Editing a nanobody against a phage tail assembly protein

The starting design is a 122-residue nanobody (VHH) directed at a phage tail assembly protein from Acetobacteraceae, whose sequence here may be a single domain. All structures are computed, and every statement about binding rests on a predicted assessment of the interface, not on measurement.

Target sequence: MTKKNVKVIKFDEIEVGGVKYDNVTVRKPTFGEKYLPQKKFKTTPPSPEEFLDYQIQLACKITDLPVEVFMQLESNVGEEIIDFLN

Starting nanobody: QVQLQESGGGLVQAGGSLRLSCAVSGSTSSIHFVDWYRQAPGKQRELVASLLGPVITGYADSVKGRFTITRDNAKNTVYLQMNSLKPEDTAVYYCHAGSVLDYLRGGGDGYWGQGTQVTVSS

Here is the predicted structure of the unmutated complex.
Amino acid sequence: MTKKNVKVIKFDEIEVGGVKYDNVTVRKPTFGEKYLPQKKFKTTPPSPEEFLDYQIQLACKITDLPVEVFMQLESNVGEEIIDFLN
Amino acid sequence: QVQLQESGGGLVQAGGSLRLSCAVSGSTSSIHFVDWYRQAPGKQRELVASLLGPVITGYADSVKGRFTITRDNAKNTVYLQMNSLKPEDTAVYYCHAGSVLDYLRGGGDGYWGQGTQVTVSS
């Protein structure tokens, strides 16, 4: 049984370092995972650029995707992941 | 399919206080930020206060210590408490809200209210 807190997202295959990726399971972050990194923001509220960097780091941590794979996702896939985490 | 309705504007003497409300209705689960902007006659619209996620707030320097942004999640309403008002605070105040993606795109993406007039007399 898949919990409501988990989403599987499929995407066109990406290969990095001989490893192939075509889907990801996204869980909800813990409180610490989501909010402890926000303490490092340079401004309050953060700039869009700084907030995007935070979102990418959180997404890669939660999905266990290498950043190189995440950055090659079609934008709608990356956005779907970010929407689920927020 | 999100609607924003500002209220609480009016005429007030300098030194006085007002509380603005931004009622958010429709598909509200997608809303991640709510900002207040203001626009005085002949000036560009400027950011006054921002609420991002549950806890992050920010303020323009001109209003720090006088204005406070808060949220009532049960009512889907965001407030701007404005204290120690000055004639320079006279403007139309706009509520602006959107998703994480609207925030990341910048440039005024998301939803806007129609505005509420605040007039501070000397």

Numbering runs sequentially along each chain, with no antibody scheme. In CDR2, Ser50, Leu52 and Ile56 gather around the target's Pro45–Pro46 loop, while Pro54 rests on target Tyr35. In CDR3, Val100, Leu101, Tyr103 and Leu104 cover a helical surface that includes target Phe51, Leu52, Gln55, Glu79 and Asp83. His32 in CDR1 lies against target Asn86. Edits are always in the nanobody, and each candidate is compared with the reference, the best design up to that point.

The first candidate changes Tyr103 to Trp and Leu104 to Ile, both in CDR3, and scores far below the reference. In the starting design, Tyr103 hydrogen-bonds to the backbone of target Pro46 and leans on Phe51, while Leu104 covers target Phe51 and Leu52. The candidate has no reliable pose, so its contacts cannot be read. Trp is bulkier and lacks the tyrosine hydroxyl, a plausible cause, though the edits are not separated here.

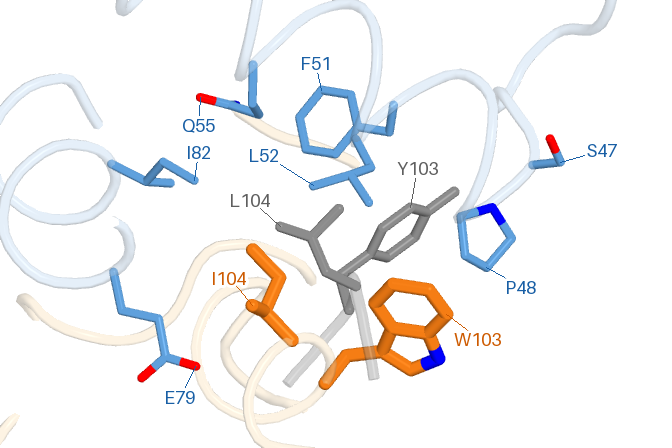
Tyr103 to Trp and Leu104 to Ile overlaid on the reference pose near target Pro48, Phe51 and Leu52, with old side chains gray, new ones orange and target residues blue. Only one of the repeated predictions is pictured each time, with dashes for its possible hydrogen bonds; the description keeps to bonds found in a majority of the models.

With Val100 to Tyr and Leu104 to Ser, predicted affinity decreases sharply, and the model cannot place the nanobody with confidence. Val100 normally sits against target Gln55 and Asn86. A large ring may not fit there, and a small polar serine would leave the hydrophobic patch at target Phe51 and Leu52 poorly covered.

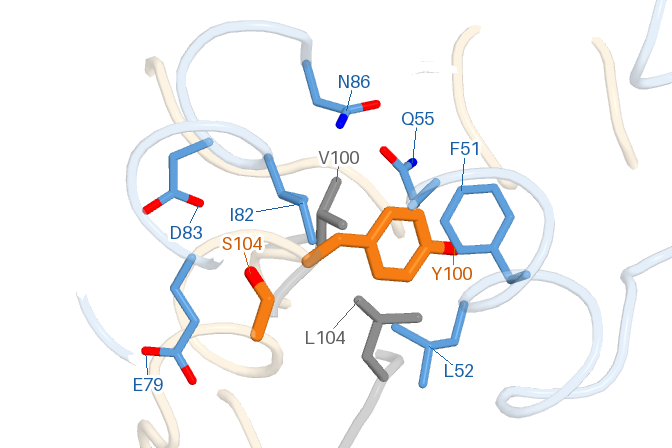
Val100 to Tyr and Leu104 to Ser overlaid on the reference pose, with target Phe51, Leu52, Gln55 and Asn86.

His32 to Lys, alone in CDR1, is predicted to boost binding. The histidine simply rests against target Asn86, whereas the lysine hydrogen-bonds to its backbone. A long, flexible side chain ending in a charged donor probably reaches that backbone more easily. Lys32 joins the reference.

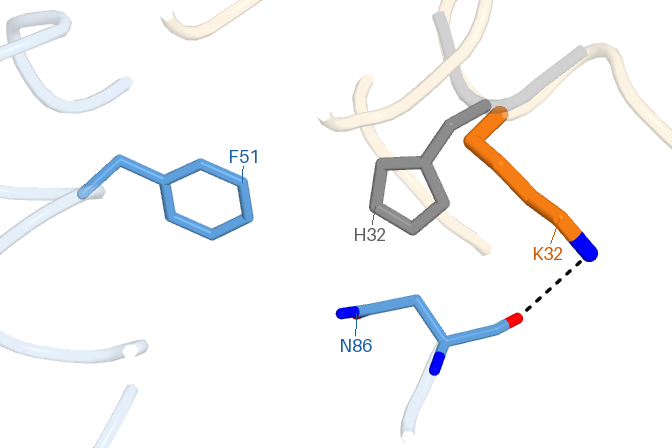
His32 to Lys beside target Phe51 and Asn86.

The next candidate combines Thr57 to Ile and Gly58 to Leu in CDR2 with Leu101 to Ile in CDR3. It is computed to be strongly unfavorable and yields no dependable pose. In the reference, Thr57 and Gly58 only graze the target loop around Thr44, and Leu101 lies against target Glu79. Leucine could crowd the space that glycine leaves open, or isoleucine could fit poorly at 101, but no single edit can be blamed.

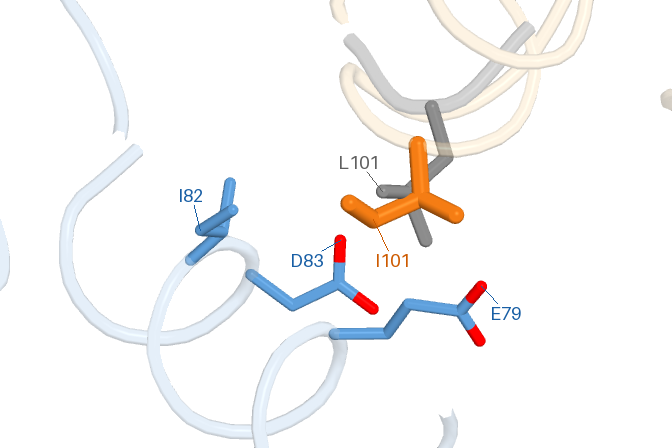
Leu101 to Ile beside target Glu79, Ile82 and Asp83.

Gly53 to Tyr and Ile56 to Leu, both in CDR2, together score above the reference. Position 53 has no lasting target contact before or after. Ile56 touches target Gln38, Phe41, Pro45 and Pro46; Leu56 keeps Phe41 and Pro45, gives up the others and picks up Thr44. The nanobody's Leu52 also gains contact with Pro45. CDR2 seems to settle better against the target loop, although either edit could be responsible. Both are carried forward.

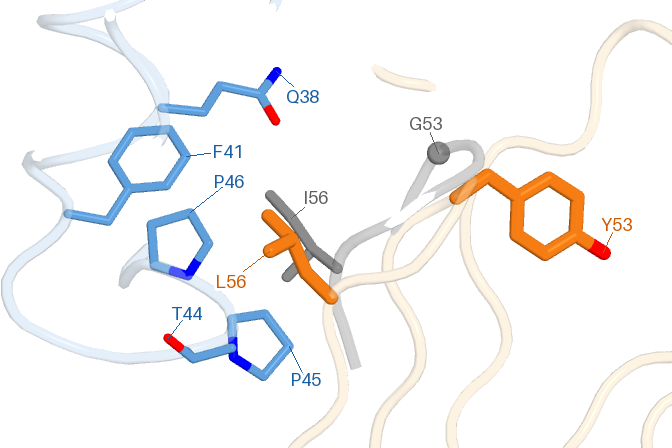
Ile56 to Leu and Gly53 to Tyr, with target Gln38, Phe41, Thr44, Pro45 and Pro46.

Leu104 to Ile, now by itself, leaves predicted affinity essentially unchanged. Isoleucine still covers target Phe51 and Leu52, but loses the contact with Ile82 that leucine makes in the current reference. The patch appears to accept either isomer, which points to Trp103 as the likelier problem in the first candidate, although the background has since changed. The reference keeps Leu104.

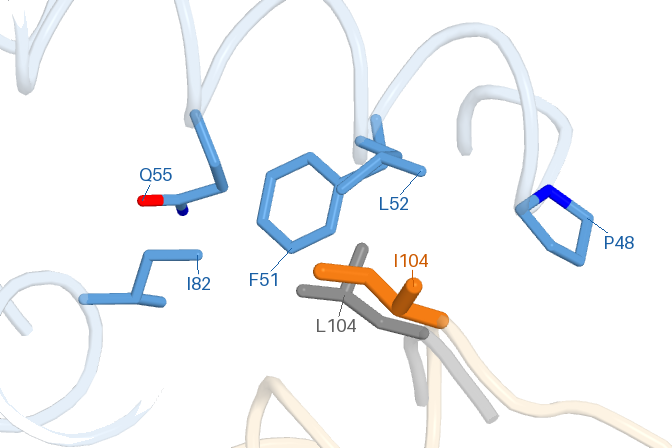
Leu104 to Ile among target Pro48, Phe51, Leu52, Gln55 and Ile82.

Changing the nanobody's Leu52 to Phe in CDR2 is predicted to destabilize the complex severely. The leucine nestles among target Pro45, Pro46 and Phe51, and with phenylalanine no trustworthy pose emerges. Both side chains are hydrophobic, so shape is the likely issue: a broad, rigid ring may not fit where leucine does.

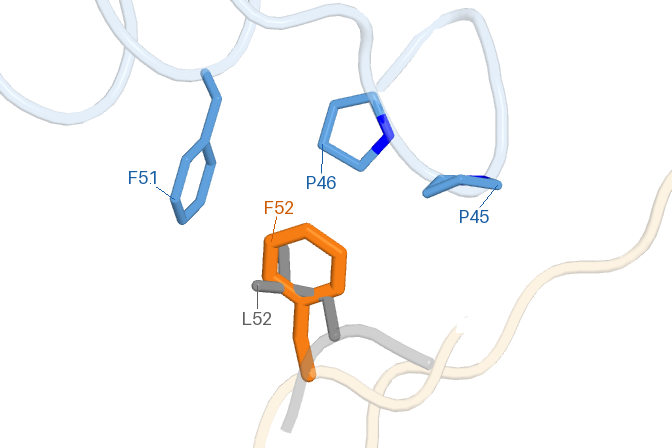
Nanobody Leu52 to Phe beside target Pro45, Pro46 and Phe51.

Lys32 to Gln scores far below the reference and leaves the pose uncertain. In the current reference Lys32 only brushes target Asn86, so the contacts do not explain a drop this large. Glutamine can donate hydrogen bonds too, which suggests that lysine's reach or positive charge matters.

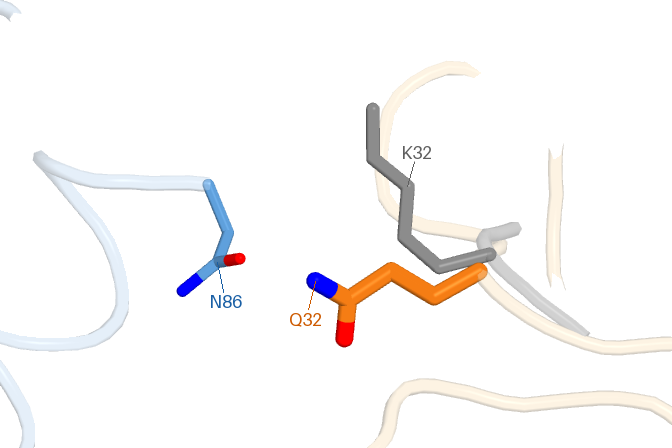
Lys32 to Gln overlaid on the reference pose near target Asn86.

A candidate carrying Leu52 to Ile, Leu101 to Met and Arg105 to Ser is predicted to diminish binding greatly. Ile52 retains target Pro45, Pro46 and Phe51, and Met101 retains Glu79 and Ile82. However, Arg105 in CDR3 forms a salt bridge with target Glu79, and serine makes no sustained contact in its place. The nanobody's Leu56 also loses target Pro45. The missing charge pair and a looser CDR2 could each contribute.

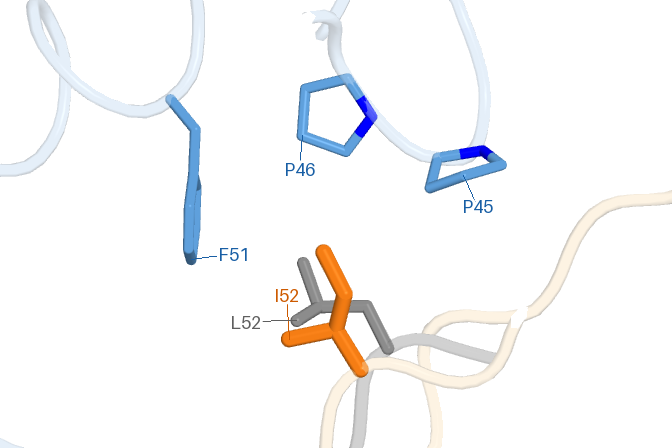
Nanobody Leu52 to Ile beside target Pro45, Pro46 and Phe51.

Val55 to Asp in CDR2, paired with Asp109 to Ala in CDR3, is computed to be favorable. Neither position holds a steady contact with the target before or after, so the contacts offer no explanation. An effect on loop conformation or charge distribution is possible. Both edits enter the reference.

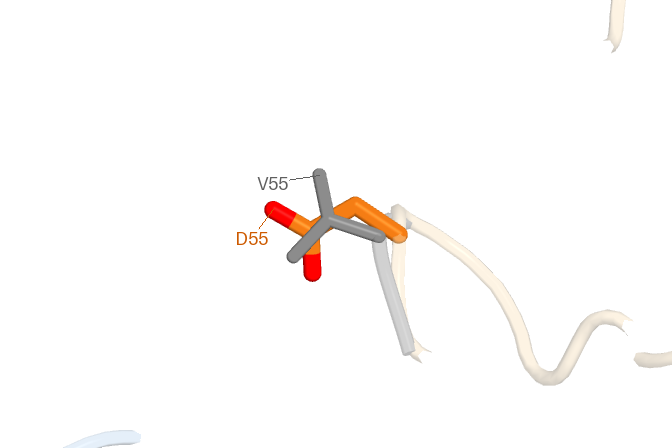
Val55 to Asp, with no target residue near enough to be drawn.

Predicted affinity decreases steeply for Val100 to Ser with Leu104 to Phe, and the binding mode is unresolved. In the reference, Val100 touches target Phe51, Gln55 and Asn86, and Leu104 touches target Phe51, Leu52 and Ile82. This candidate and the earlier Tyr100/Ser104 pair each put an aromatic at one site and a serine at the other. Both results fit a preference for branched aliphatic side chains, without showing which site matters more.

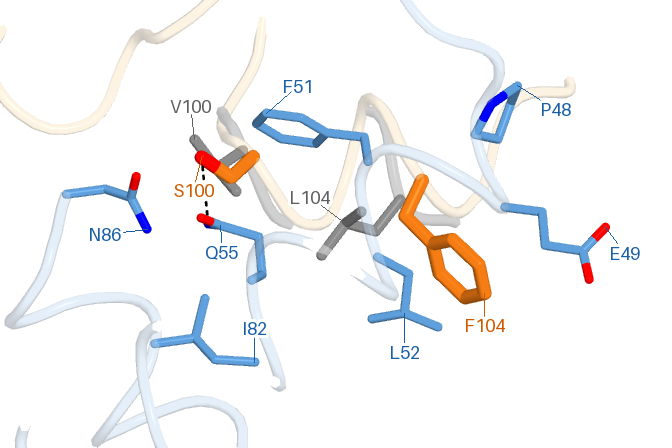
Leu104 to Phe and Val100 to Ser, with target Phe51, Leu52, Gln55, Ile82 and Asn86.

Leu101 to Glu with Arg105 to Asn is predicted to destabilize the complex markedly. Leu101 lies against target Glu79 and Ile82, whereas Glu101 brings a negative charge close to target Asp83. Arg105 touches Glu79 only lightly in this reference, and Asn105 has no stable contact. Adding an acid and removing a base beside an acidic helix probably makes the electrostatics less favorable.

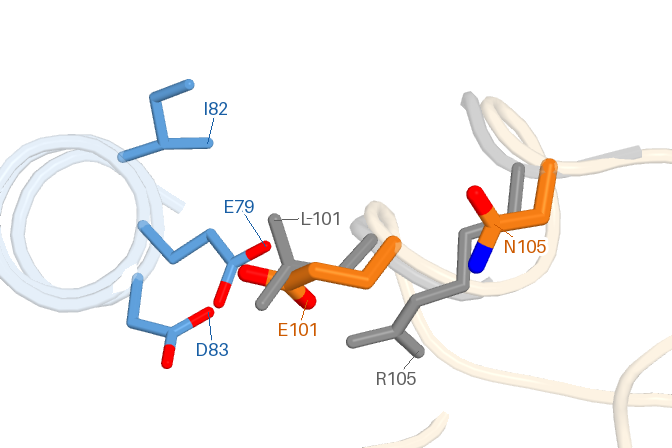
Leu101 to Glu and Arg105 to Asn facing target Glu79, Ile82 and Asp83.

The combination of Leu56 to Val and Arg105 to Tyr scores far below the reference, with no convincing placement on the target. Valine may be too short to span target Phe41, Thr44 and Pro45 as leucine does, and tyrosine offers no positive charge to Glu79. Either change could account for the result.

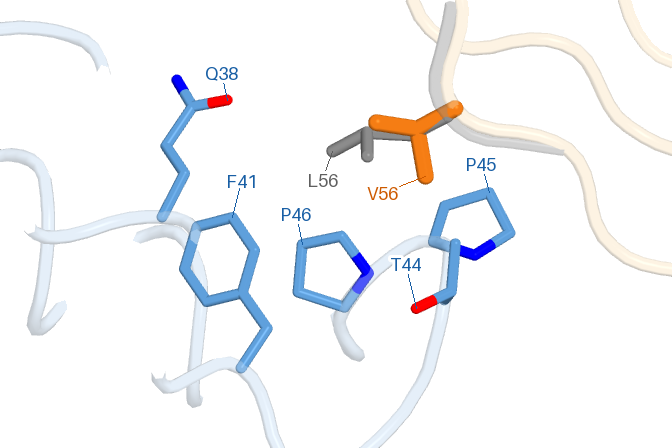
Leu56 to Val overlaid on the reference pose, with target Phe41, Thr44, Pro45 and Pro46.

With Thr57 to Ile, Leu104 to Ile and Gly107 to Pro, predicted affinity increases. Ile57 skims target Thr44 and Pro45 just as threonine does. Ile104 again keeps target Phe51 and Leu52 while losing Ile82, and position 107 in CDR3 makes no persistent contact either way. The contacts do not account for the gain. Since Ile104 was neutral alone, the other edits are likelier sources, perhaps through proline stiffening CDR3. All three are carried forward.

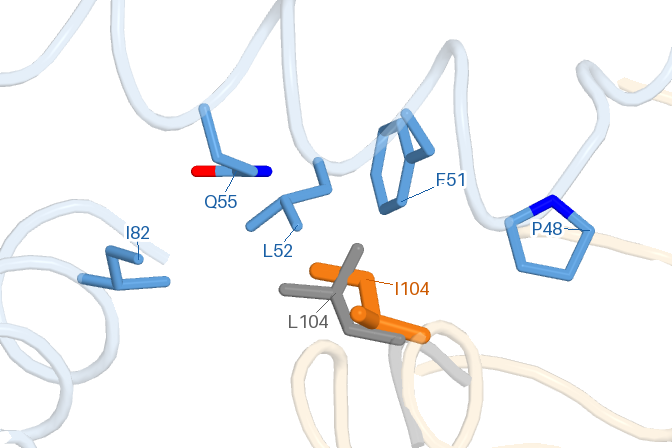
Leu104 to Ile, with target Pro48, Phe51, Leu52, Gln55 and Ile82.

Ile57 to Asp, Leu101 to Thr and Arg105 to Ile are together computed to be unfavorable. Asp57 stays at the fringe of target Thr44 and Pro45, and Thr101 preserves the contacts with Glu79 and Ile82. The salt bridge from Arg105 to target Glu79, present in this reference, disappears with isoleucine. That is the most visible cost, though the more polar residues at 57 and 101 may add to it.

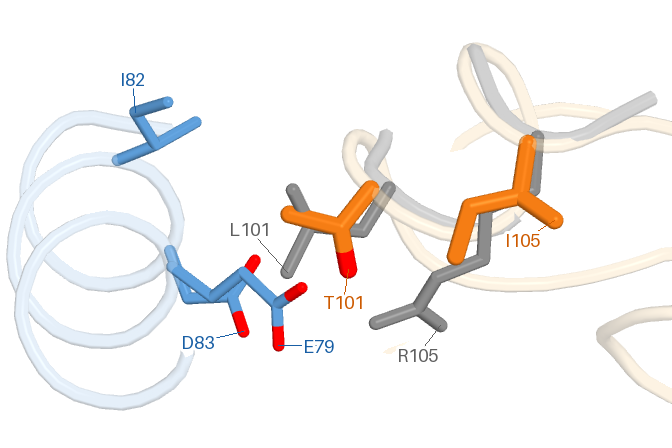
Leu101 to Thr and Arg105 to Ile facing target Glu79, Ile82 and Asp83.

Ile57 to Leu, Ile104 to Ala and Arg105 to Thr are predicted to diminish binding substantially. Position 57 remains peripheral. Ala104 still reaches target Leu52 but no longer Phe51, Thr105 loses the salt bridge to Glu79, and the nanobody's Leu52 slips away from target Pro45. Thinner hydrophobic coverage and the lost charge pair probably act together.

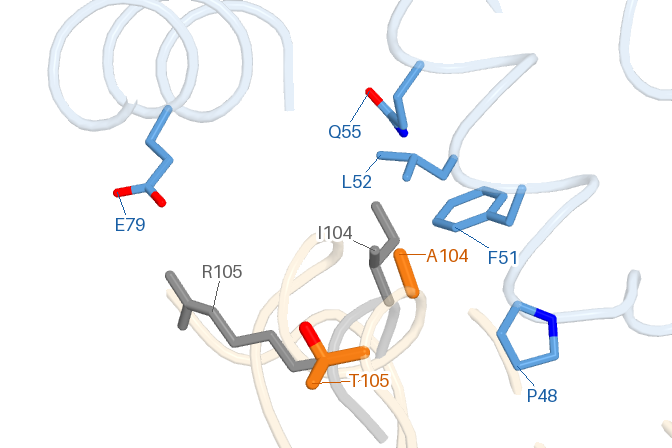
Ile104 to Ala and Arg105 to Thr, with target Phe51, Leu52, Gln55 and Glu79.

The best design overall is therefore the current reference, carrying Lys32, Tyr53, Asp55, Leu56, Ile57, Ile104, Pro107 and Ala109. It scores far above the starting design, and its interface is predicted with confidence.

Final nanobody: QVQLQESGGGLVQAGGSLRLSCAVSGSTSSIKFVDWYRQAPGKQRELVASLLYPDLIGYADSVKGRFTITRDNAKNTVYLQMNSLKPEDTAVYYCHAGSVLDYIRGPGAGYWGQGTQVTVSS

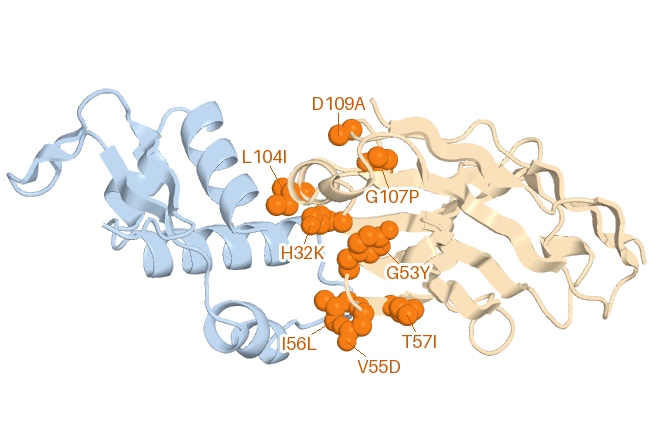
The whole final complex, with the target pale blue, the nanobody pale orange and the side chains that differ from the start as orange spheres.

The predictions favor a binder that surrounds target Phe51 and the neighboring proline loop with medium-sized hydrophobic side chains. In CDR2, that means leucine at 52 against target Pro45, Pro46 and Phe51, and leucine at 56 along Phe41, Thr44 and Pro45, supported by Ser50 and Pro54. In CDR3, it means valine at 100, leucine at 101 beside target Glu79 and Ile82, and leucine or isoleucine at 104 over target Phe51 and Leu52. Tyr103 adds both a ring against Phe51 and a hydrogen bond to the Pro46 backbone.

At the polar edge, the predictions favor positive charge: Lys32 toward the backbone of target Asn86 and Arg105 toward Glu79. Every candidate that replaces Arg105 scores lower, though each carries other edits too. The clearest things to avoid are phenylalanine at nanobody position 52 and glutamine at 32, each tested alone. Combined edits also argue against tryptophan at 103, aromatic or very small residues at 100 and 104, and an acid at 101 near target Asp83.